The target was a DUF3828 domain-containing protein from Microseira wollei: MSAWFTAQFSQFTNNSTTQKNQQPPLTPKQVITGYYQSATSNPEADLSFRSDAFKNYWKQKEQGNNKEEFFKNFQKVDVYSFQTLKESSTKAKLKVWLRYLTKKNKTTCESQIMELSFDQSQGQWLIDKVSDVKYNLDCRK

We began with this 65-residue minibinder: MSEAEKALKKVKDPEEAGAFMRIYNVASPKEKKELLKLLKKALKEGKSSESLFKVVIGFLKKHPE

Modelled complex:
Amino acid sequence: MSAWFTAQFSQFTNNSTTQKNQQPPLTPKQVITGYYQSATSNPEADLSFRSDAFKNYWKQKEQGNNKEEFFKNFQKVDVYSFQTLKESSTKAKLKVWLRYLTKKNKTTCESQIMELSFDQSQGQWLIDKVSDVKYNLDCRK
Amino acid sequence: MSEAEKALKKVKDPEEAGAFMRIYNVASPKEKKELLKLLKKALKEGKSSESLFKVVIGFLKKHPE
């Protein structure tokens, strides 16, 4: 049964795909969640969520990629709320609420606006820019 | 508004301001004093030498945990 479904599904998708990947693309929200989940645990996966523009921005700011030192102080970063501000097939703009948990179990919360573009060559949403950071929120919602 | 937040109004890059405030908001009172001193020094020297992200990382290396 599973093999029969797999064969039929592959046949329907062969005309439109050249990639090795047969997974549907992550949504903008899933990309943002994965990005912050990887920030404290898997720096290589973190880079896969960034557009070249966003990578270049950080390369200029850090000169030597000391980003790992910053995130060593955190156990995790939770995205606990989203608000889609604008979304099309190629662009997305969301407000996100983040909870940073330190290794000493202290929290700080903030919101950000994140902009993403769909990269057709990779078949993925990538993060372009963060703006409008509001910090020192009370961590509700 | 904290003294740190008032000083950060001069910083146009929201990621730099955010990086500083994430650490500042969870720092001890003693560490907050040190961070504020470092912020004021960095703003006085201008942006020609370092970003605030580097200032925060320098602080963290001296205060591991």

The site spanned an aromatic stretch of the target, including Y57, W58, F70 and F74, and a strand surface carrying Y100, T102, K106 and E110. The binder faced it mainly with its second and fourth helices and its tail.

Every structure here was computed, and every change in binding reflects a model's assessment of the interface rather than a measurement. Each mutant was built from, and compared with, the best design so far, which we'll call the template. Residues are the binder's unless labelled as the target's.

## Mutant 1

We started with E15→D, in the second helix, where the glutamate lay against target Y57, W58 and V130. Predicted affinity came out flat. The shorter aspartate kept no lasting contact, suggesting that those contacts were dispensable, or were offset by gains such as a hydrogen bond from G18's backbone to target Y135.

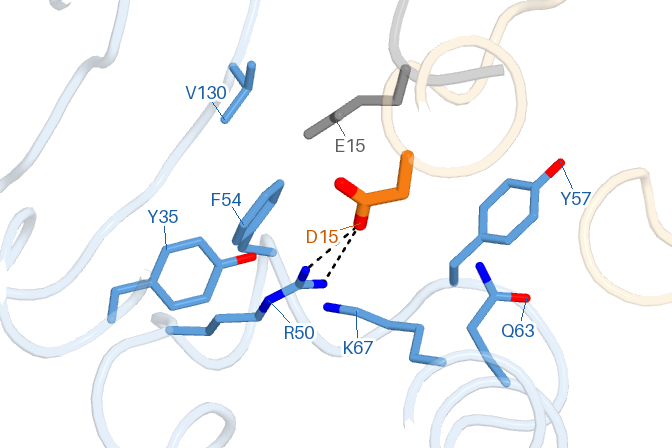
E15→D near target Y57 and V130, with the old side chain gray, the new one orange and target residues blue. In every panel, a dashed line is a polar contact in that particular model; some don't hold up in repeat predictions, and the text doesn't count them.

## Mutant 2

E15→A cut the same glutamate back to a methyl group. With this edit, binding was expected to be comparable. Alanine only grazed target Y57 and V133, so neither charge nor length seemed essential here.

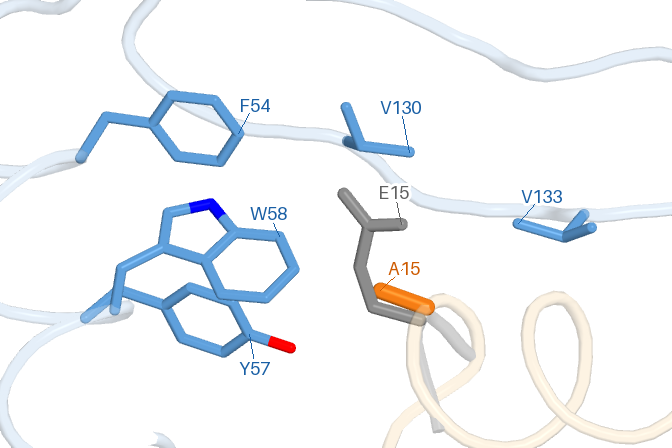
E15→A beside target Y57, W58 and V133.

## Mutant 3

Next came P14→H + L60→R + E65→Y. P14 had touched target S131 and V133, L60 had rested on target F70 and N73, and the terminal E65 had a salt bridge with target K104.

Against the template, this mutant ranked lower for predicted binding. Histidine met target D132 and V133, arginine kept only target N73, and tyrosine lay against target N73, T102 and K104. Losing leucine's hydrophobic contact with target F70 may have hurt, but no edit was tested alone.

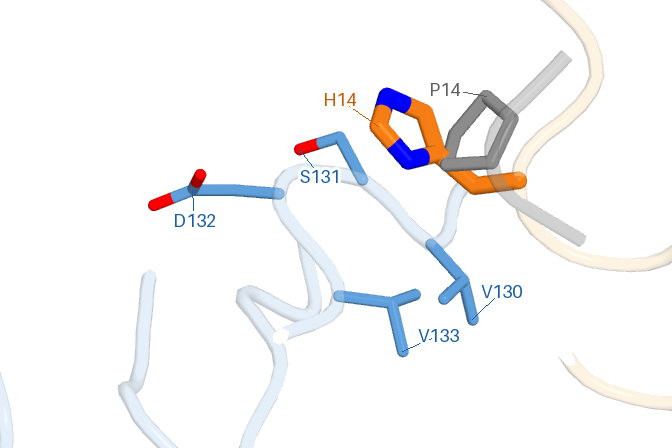
P14→H beside target S131, D132 and V133.

## Mutant 4

In E16→L + R22→G + F53→Q, the glutamate had paired with target K61, and the phenylalanine had leaned on target W58. R22 had touched target F70, hydrogen-bonded to target Y100 and formed a salt bridge with target E110.

Predicted affinity went sharply down. The model could not place the binder reliably, leaving no contacts to read. Glycine both removes the arginine's interactions and tends to loosen a helix, making it a plausible culprit among the three.

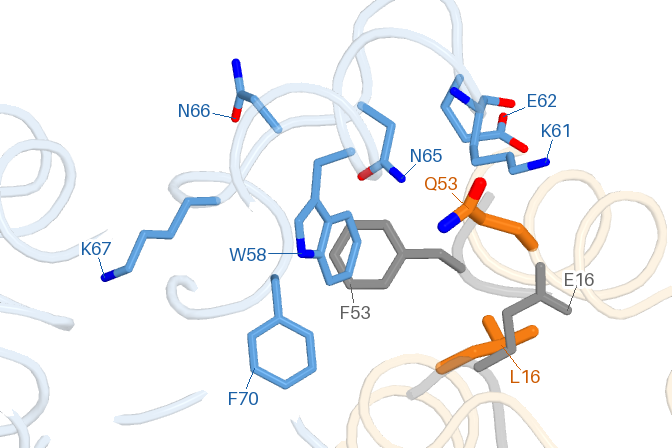
F53→Q and E16→L, with target W58, K61 and F70.

## Mutant 5

E16→P + K61→D + E65→Q replaced three charged residues. E16 and E65 had formed salt bridges with target K61 and K104 respectively, while the binder's K61 lay against target E69.

With these edits, binding was expected to be much better, and this became the template. Proline made no persistent contact, and aspartate sat near the like-charged target E69. Q65, however, hydrogen-bonded to target K106 and, through backbone atoms, to target N73, T102 and K104. That polar network looked the likeliest source of the gain, though it was not isolated.

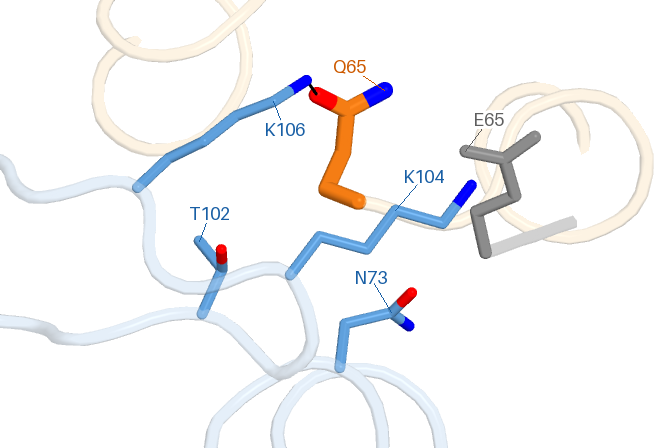
E65→Q among target N73, T102, K104 and K106, with the old binder laid onto the new pose.

## Mutant 6

Q65→H changed that terminal glutamine, which also rested on target T102. It ranked below the template for predicted binding. Histidine retained backbone hydrogen bonds but lost the T102 packing and the bond to target K106, so glutamine's flexible amide probably fitted better than a ring.

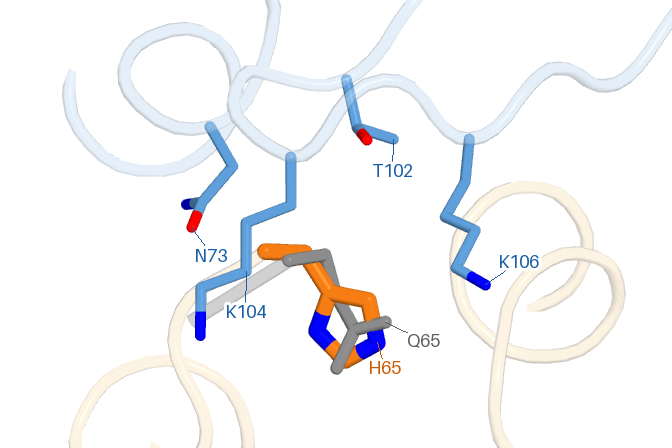
Q65→H beside target N73, T102, K104 and K106.

## Mutant 7

N25→A trimmed a second-helix residue that touched target N136. Predicted affinity stayed flat. Alanine still reached the same neighbour, suggesting that the amide added little.

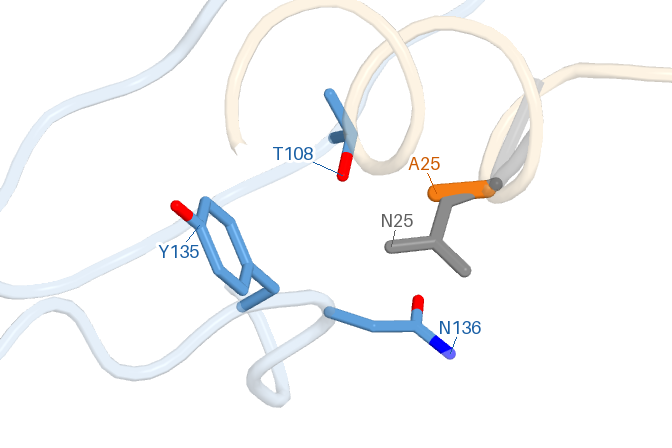
N25→A near target Y135 and N136.

## Mutant 8

Then came M21→S + R22→M + E50→T. M21 had lain against target Y135, R22 had engaged target F70, Y100 and E110, and E50 had hydrogen-bonded to target Q63.

Binding was expected to be poorer. Serine still touched target Y135, and threonine bonded to the backbone of target K61. Methionine kept the aromatic contacts but made neither the hydrogen bond to target Y100 nor the salt bridge, which may explain the drop, although the edits came together.

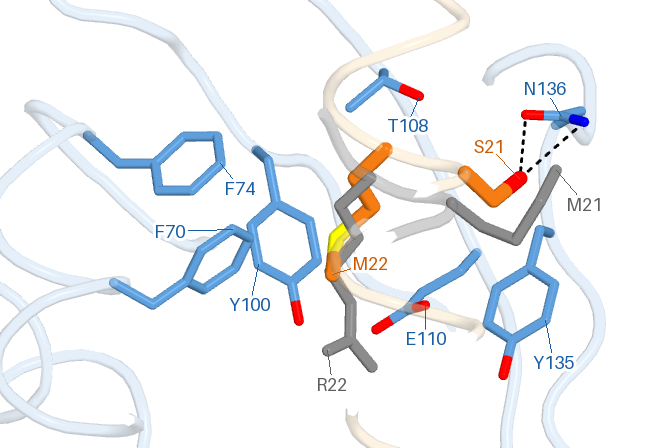
R22→M and M21→S, with target F70, Y100, E110 and Y135.

## Mutant 9

K54→R altered a fourth-helix lysine that just brushed target N66. It ranked level with the template for predicted binding. Arginine found no stable partner, consistent with a peripheral position.

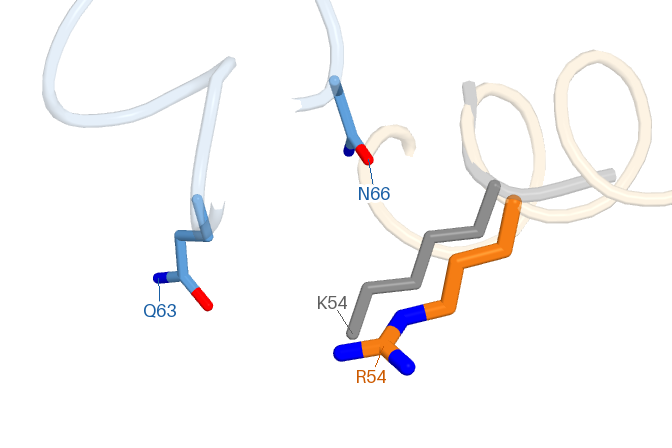
K54→R near target Q63 and N66.

## Mutant 10

K54→Q removed the charge from that same spot beside target N66. Predicted affinity was flat. Glutamine only skimmed target Q63 and N66, so the charge apparently mattered little.

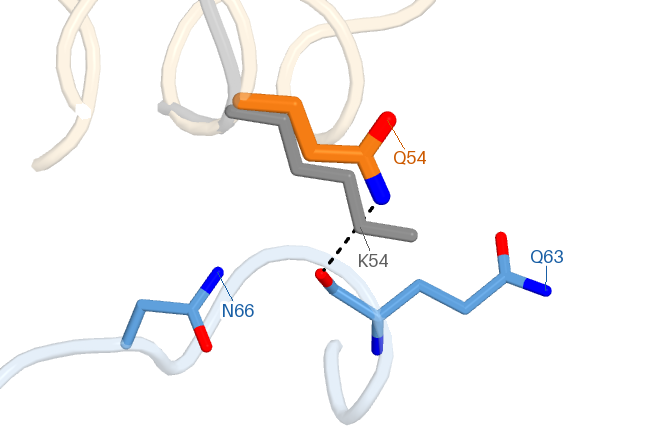
K54→Q near target Q63 and N66.

## Mutant 11

V26→T swapped a methyl for a hydroxyl where valine nestled against target T102, K106 and T108. Binding was expected to be poorer. Threonine kept those neighbours and added target T107, but Q65 lost its hydrogen bond to target K106. The hydroxyl may have suited this spot less well, or disturbed the nearby tail.

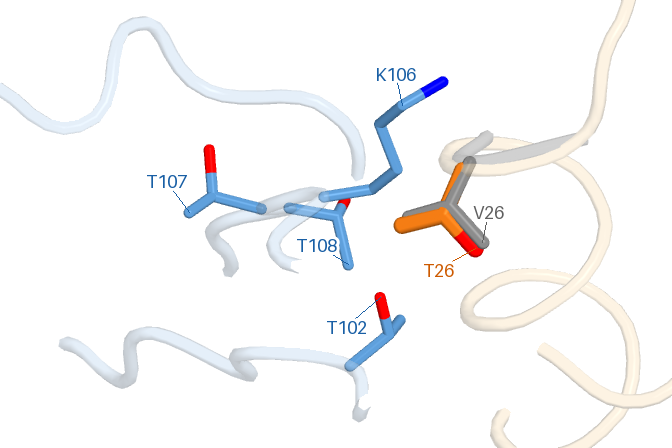
V26→T against target T102, K106, T107 and T108.

## Mutant 12

E15→Y put an aromatic ring where glutamate now touched target Y57 and W58. It ranked alongside the template for predicted binding. Tyrosine contacted only target W58, and its bulk seemed to buy nothing at this tolerant position.

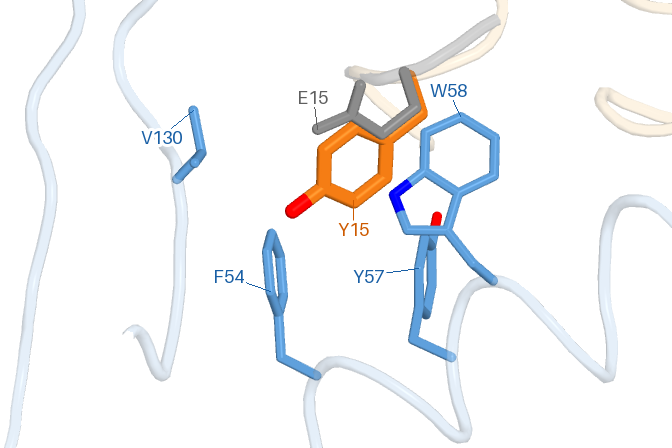
E15→Y near target Y57 and W58.

## Mutant 13

D61→K restored the original lysine, replacing the aspartate near target E69. Predicted affinity went up, and this became the template.

Lysine hardly reached target E69, so the benefit more likely came from relieving repulsion than from forming an ion pair. Elsewhere, E15 gained a salt bridge with target R50 and a hydrogen bond to target W58. The aspartate had apparently been a liability within mutant 5.

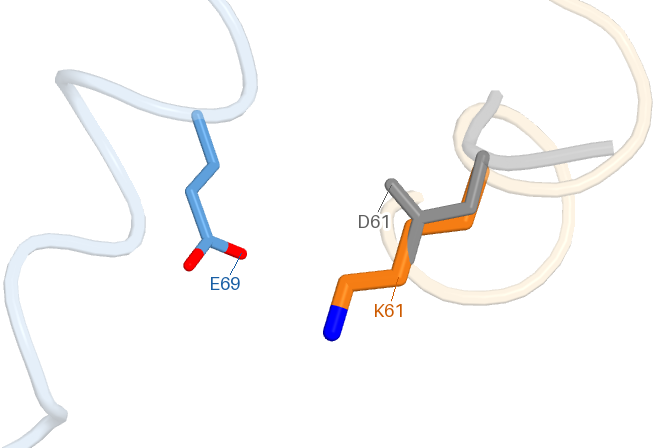
D61→K beside target E69.

## Mutant 14

In P14→L + G46→Q + I57→D, the proline had touched target Y57, the loop glycine had no regular partner, and the isoleucine had rested on target E69 and F70.

Binding was expected to be poorer. Leucine met target V133, while glutamine and aspartate held no contacts, and L60 slipped off target F70. An acid replacing a hydrophobe beside target E69 was the likeliest problem, though it was not tested alone.

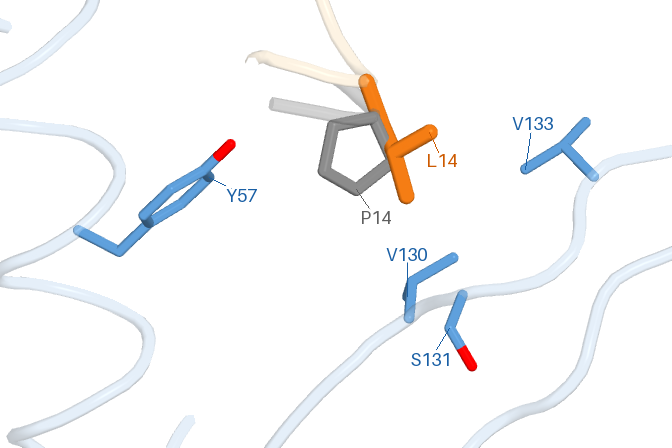
P14→L near target Y57 and V133.

## Mutant 15

R22→N changed only the arginine that spanned target F70, Y100 and E110. It ranked far below the template for predicted binding. Asparagine hydrogen-bonded to target T108 and E110, but lost both aromatic contacts and the salt bridge. A short, neutral side chain apparently could not substitute for arginine's reach and charge.

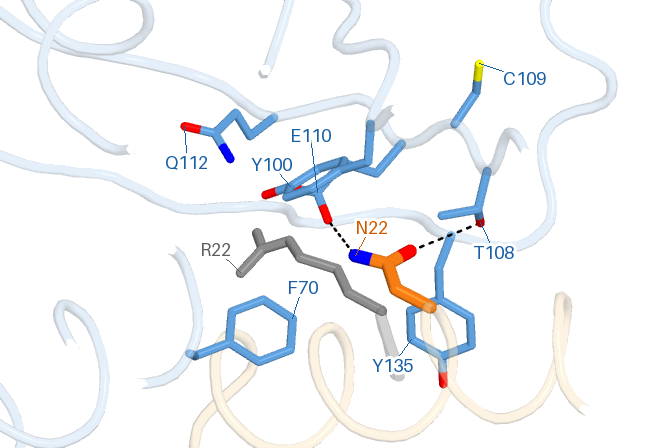
R22→N among target F70, Y100, T108 and E110.

## Mutant 16

R22→S put a small hydroxyl side chain in place of that same arginine. Predicted affinity fell steeply. Serine only grazed target F70, T108 and E110, supporting the inference that arginine anchored this patch.

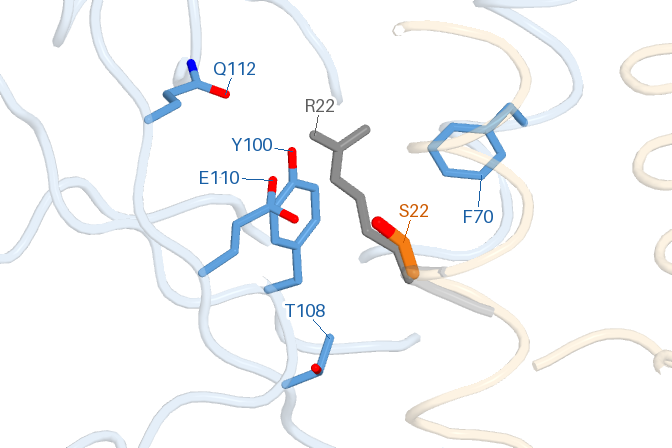
R22→S among target F70, Y100, T108 and E110.

## Mutant 17

F53→L + L60→P + K61→R all lay in the fourth helix. F53 had touched target W58 and N66, L60 had touched target F70 and N73, and K61 had brushed target E69.

Binding was expected to be much poorer. Arginine gained a salt bridge with target E69, but L53 held no contact, and both P60 and V56 lost target F70. Proline may have distorted the helix, though the blame could not be divided.

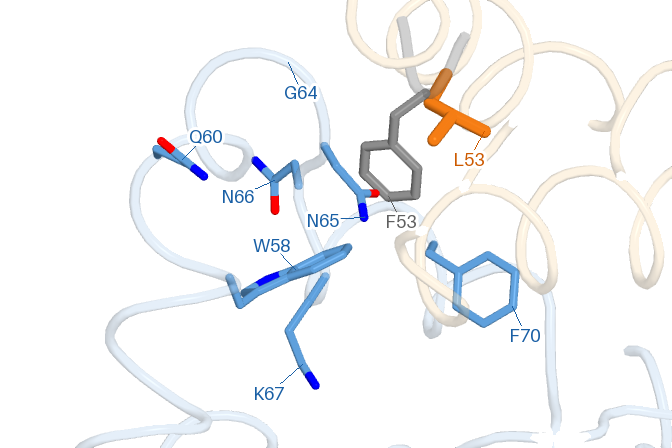
F53→L near target W58, N66 and F70.

## Mutant 18

In P14→M + E50→Y + F53→M, the old residues had contacted target Y57, target Q63, and target W58 and N66, respectively. The mutant ranked level with the template for predicted binding. M14 met target V130 and V133, Y50 lay against target Q63, and M53 kept target N66. These positions seemed adaptable, although gains and losses could have cancelled.

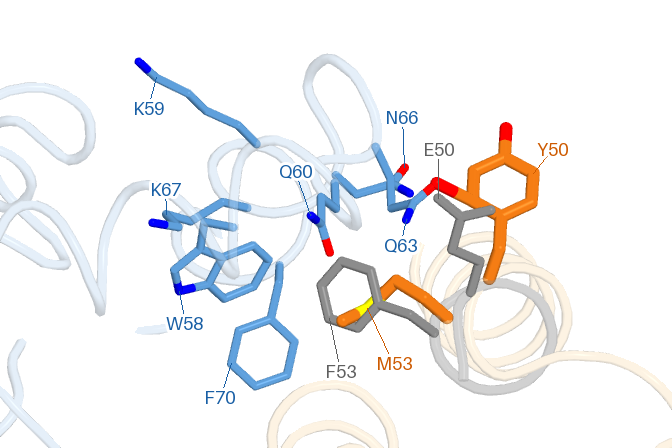
F53→M and E50→Y near target W58, Q63 and N66.

## Mutant 19

E50→L replaced the glutamate that hydrogen-bonded to target Q63. Predicted affinity stayed flat. Leucine settled against target E62 instead, suggesting that the hydrogen bond was expendable.

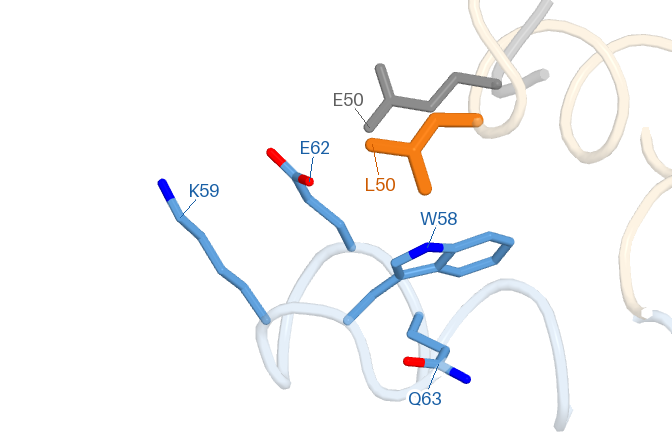
E50→L near target E62 and Q63.

## What the predictions favored

The best design was mutant 13, which carried E16→P + E65→Q and was predicted to bind far better than the start: MSEAEKALKKVKDPEPAGAFMRIYNVASPKEKKELLKLLKKALKEGKSSESLFKVVIGFLKKHPQ

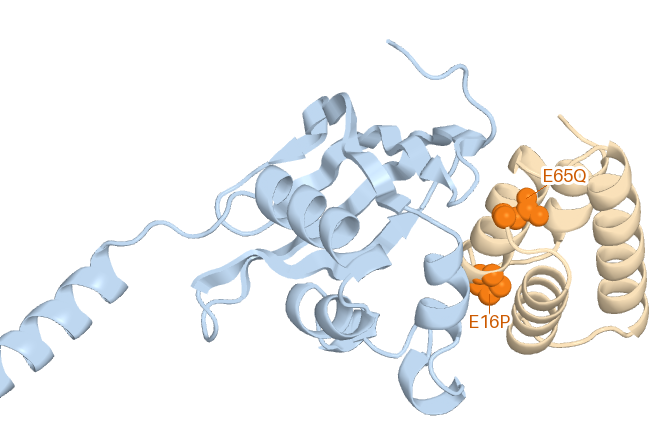
The final complex, with the target pale blue, the binder pale orange and side chains that differ from the start as orange spheres.

The predictions favored a long, positive arginine at position 22, lying across target F70 and Y100 and pairing with target E110. They preferred glutamine to histidine at 65, bonding to the target around T102 and K106, and valine to threonine at nearby 26. Hydrophobic I23, V56, I57 and L60 covered target F70, though support for keeping 57 and 60 came only from combined edits. Positions 15, 25, 50 and 54 tolerated the substitutions tried.

The modelled results argued against a short side chain at 22 and against an acid at 61, where lysine fared better beside target E69. More tentatively, they disfavored an acid at 57 and arginine or proline at 60.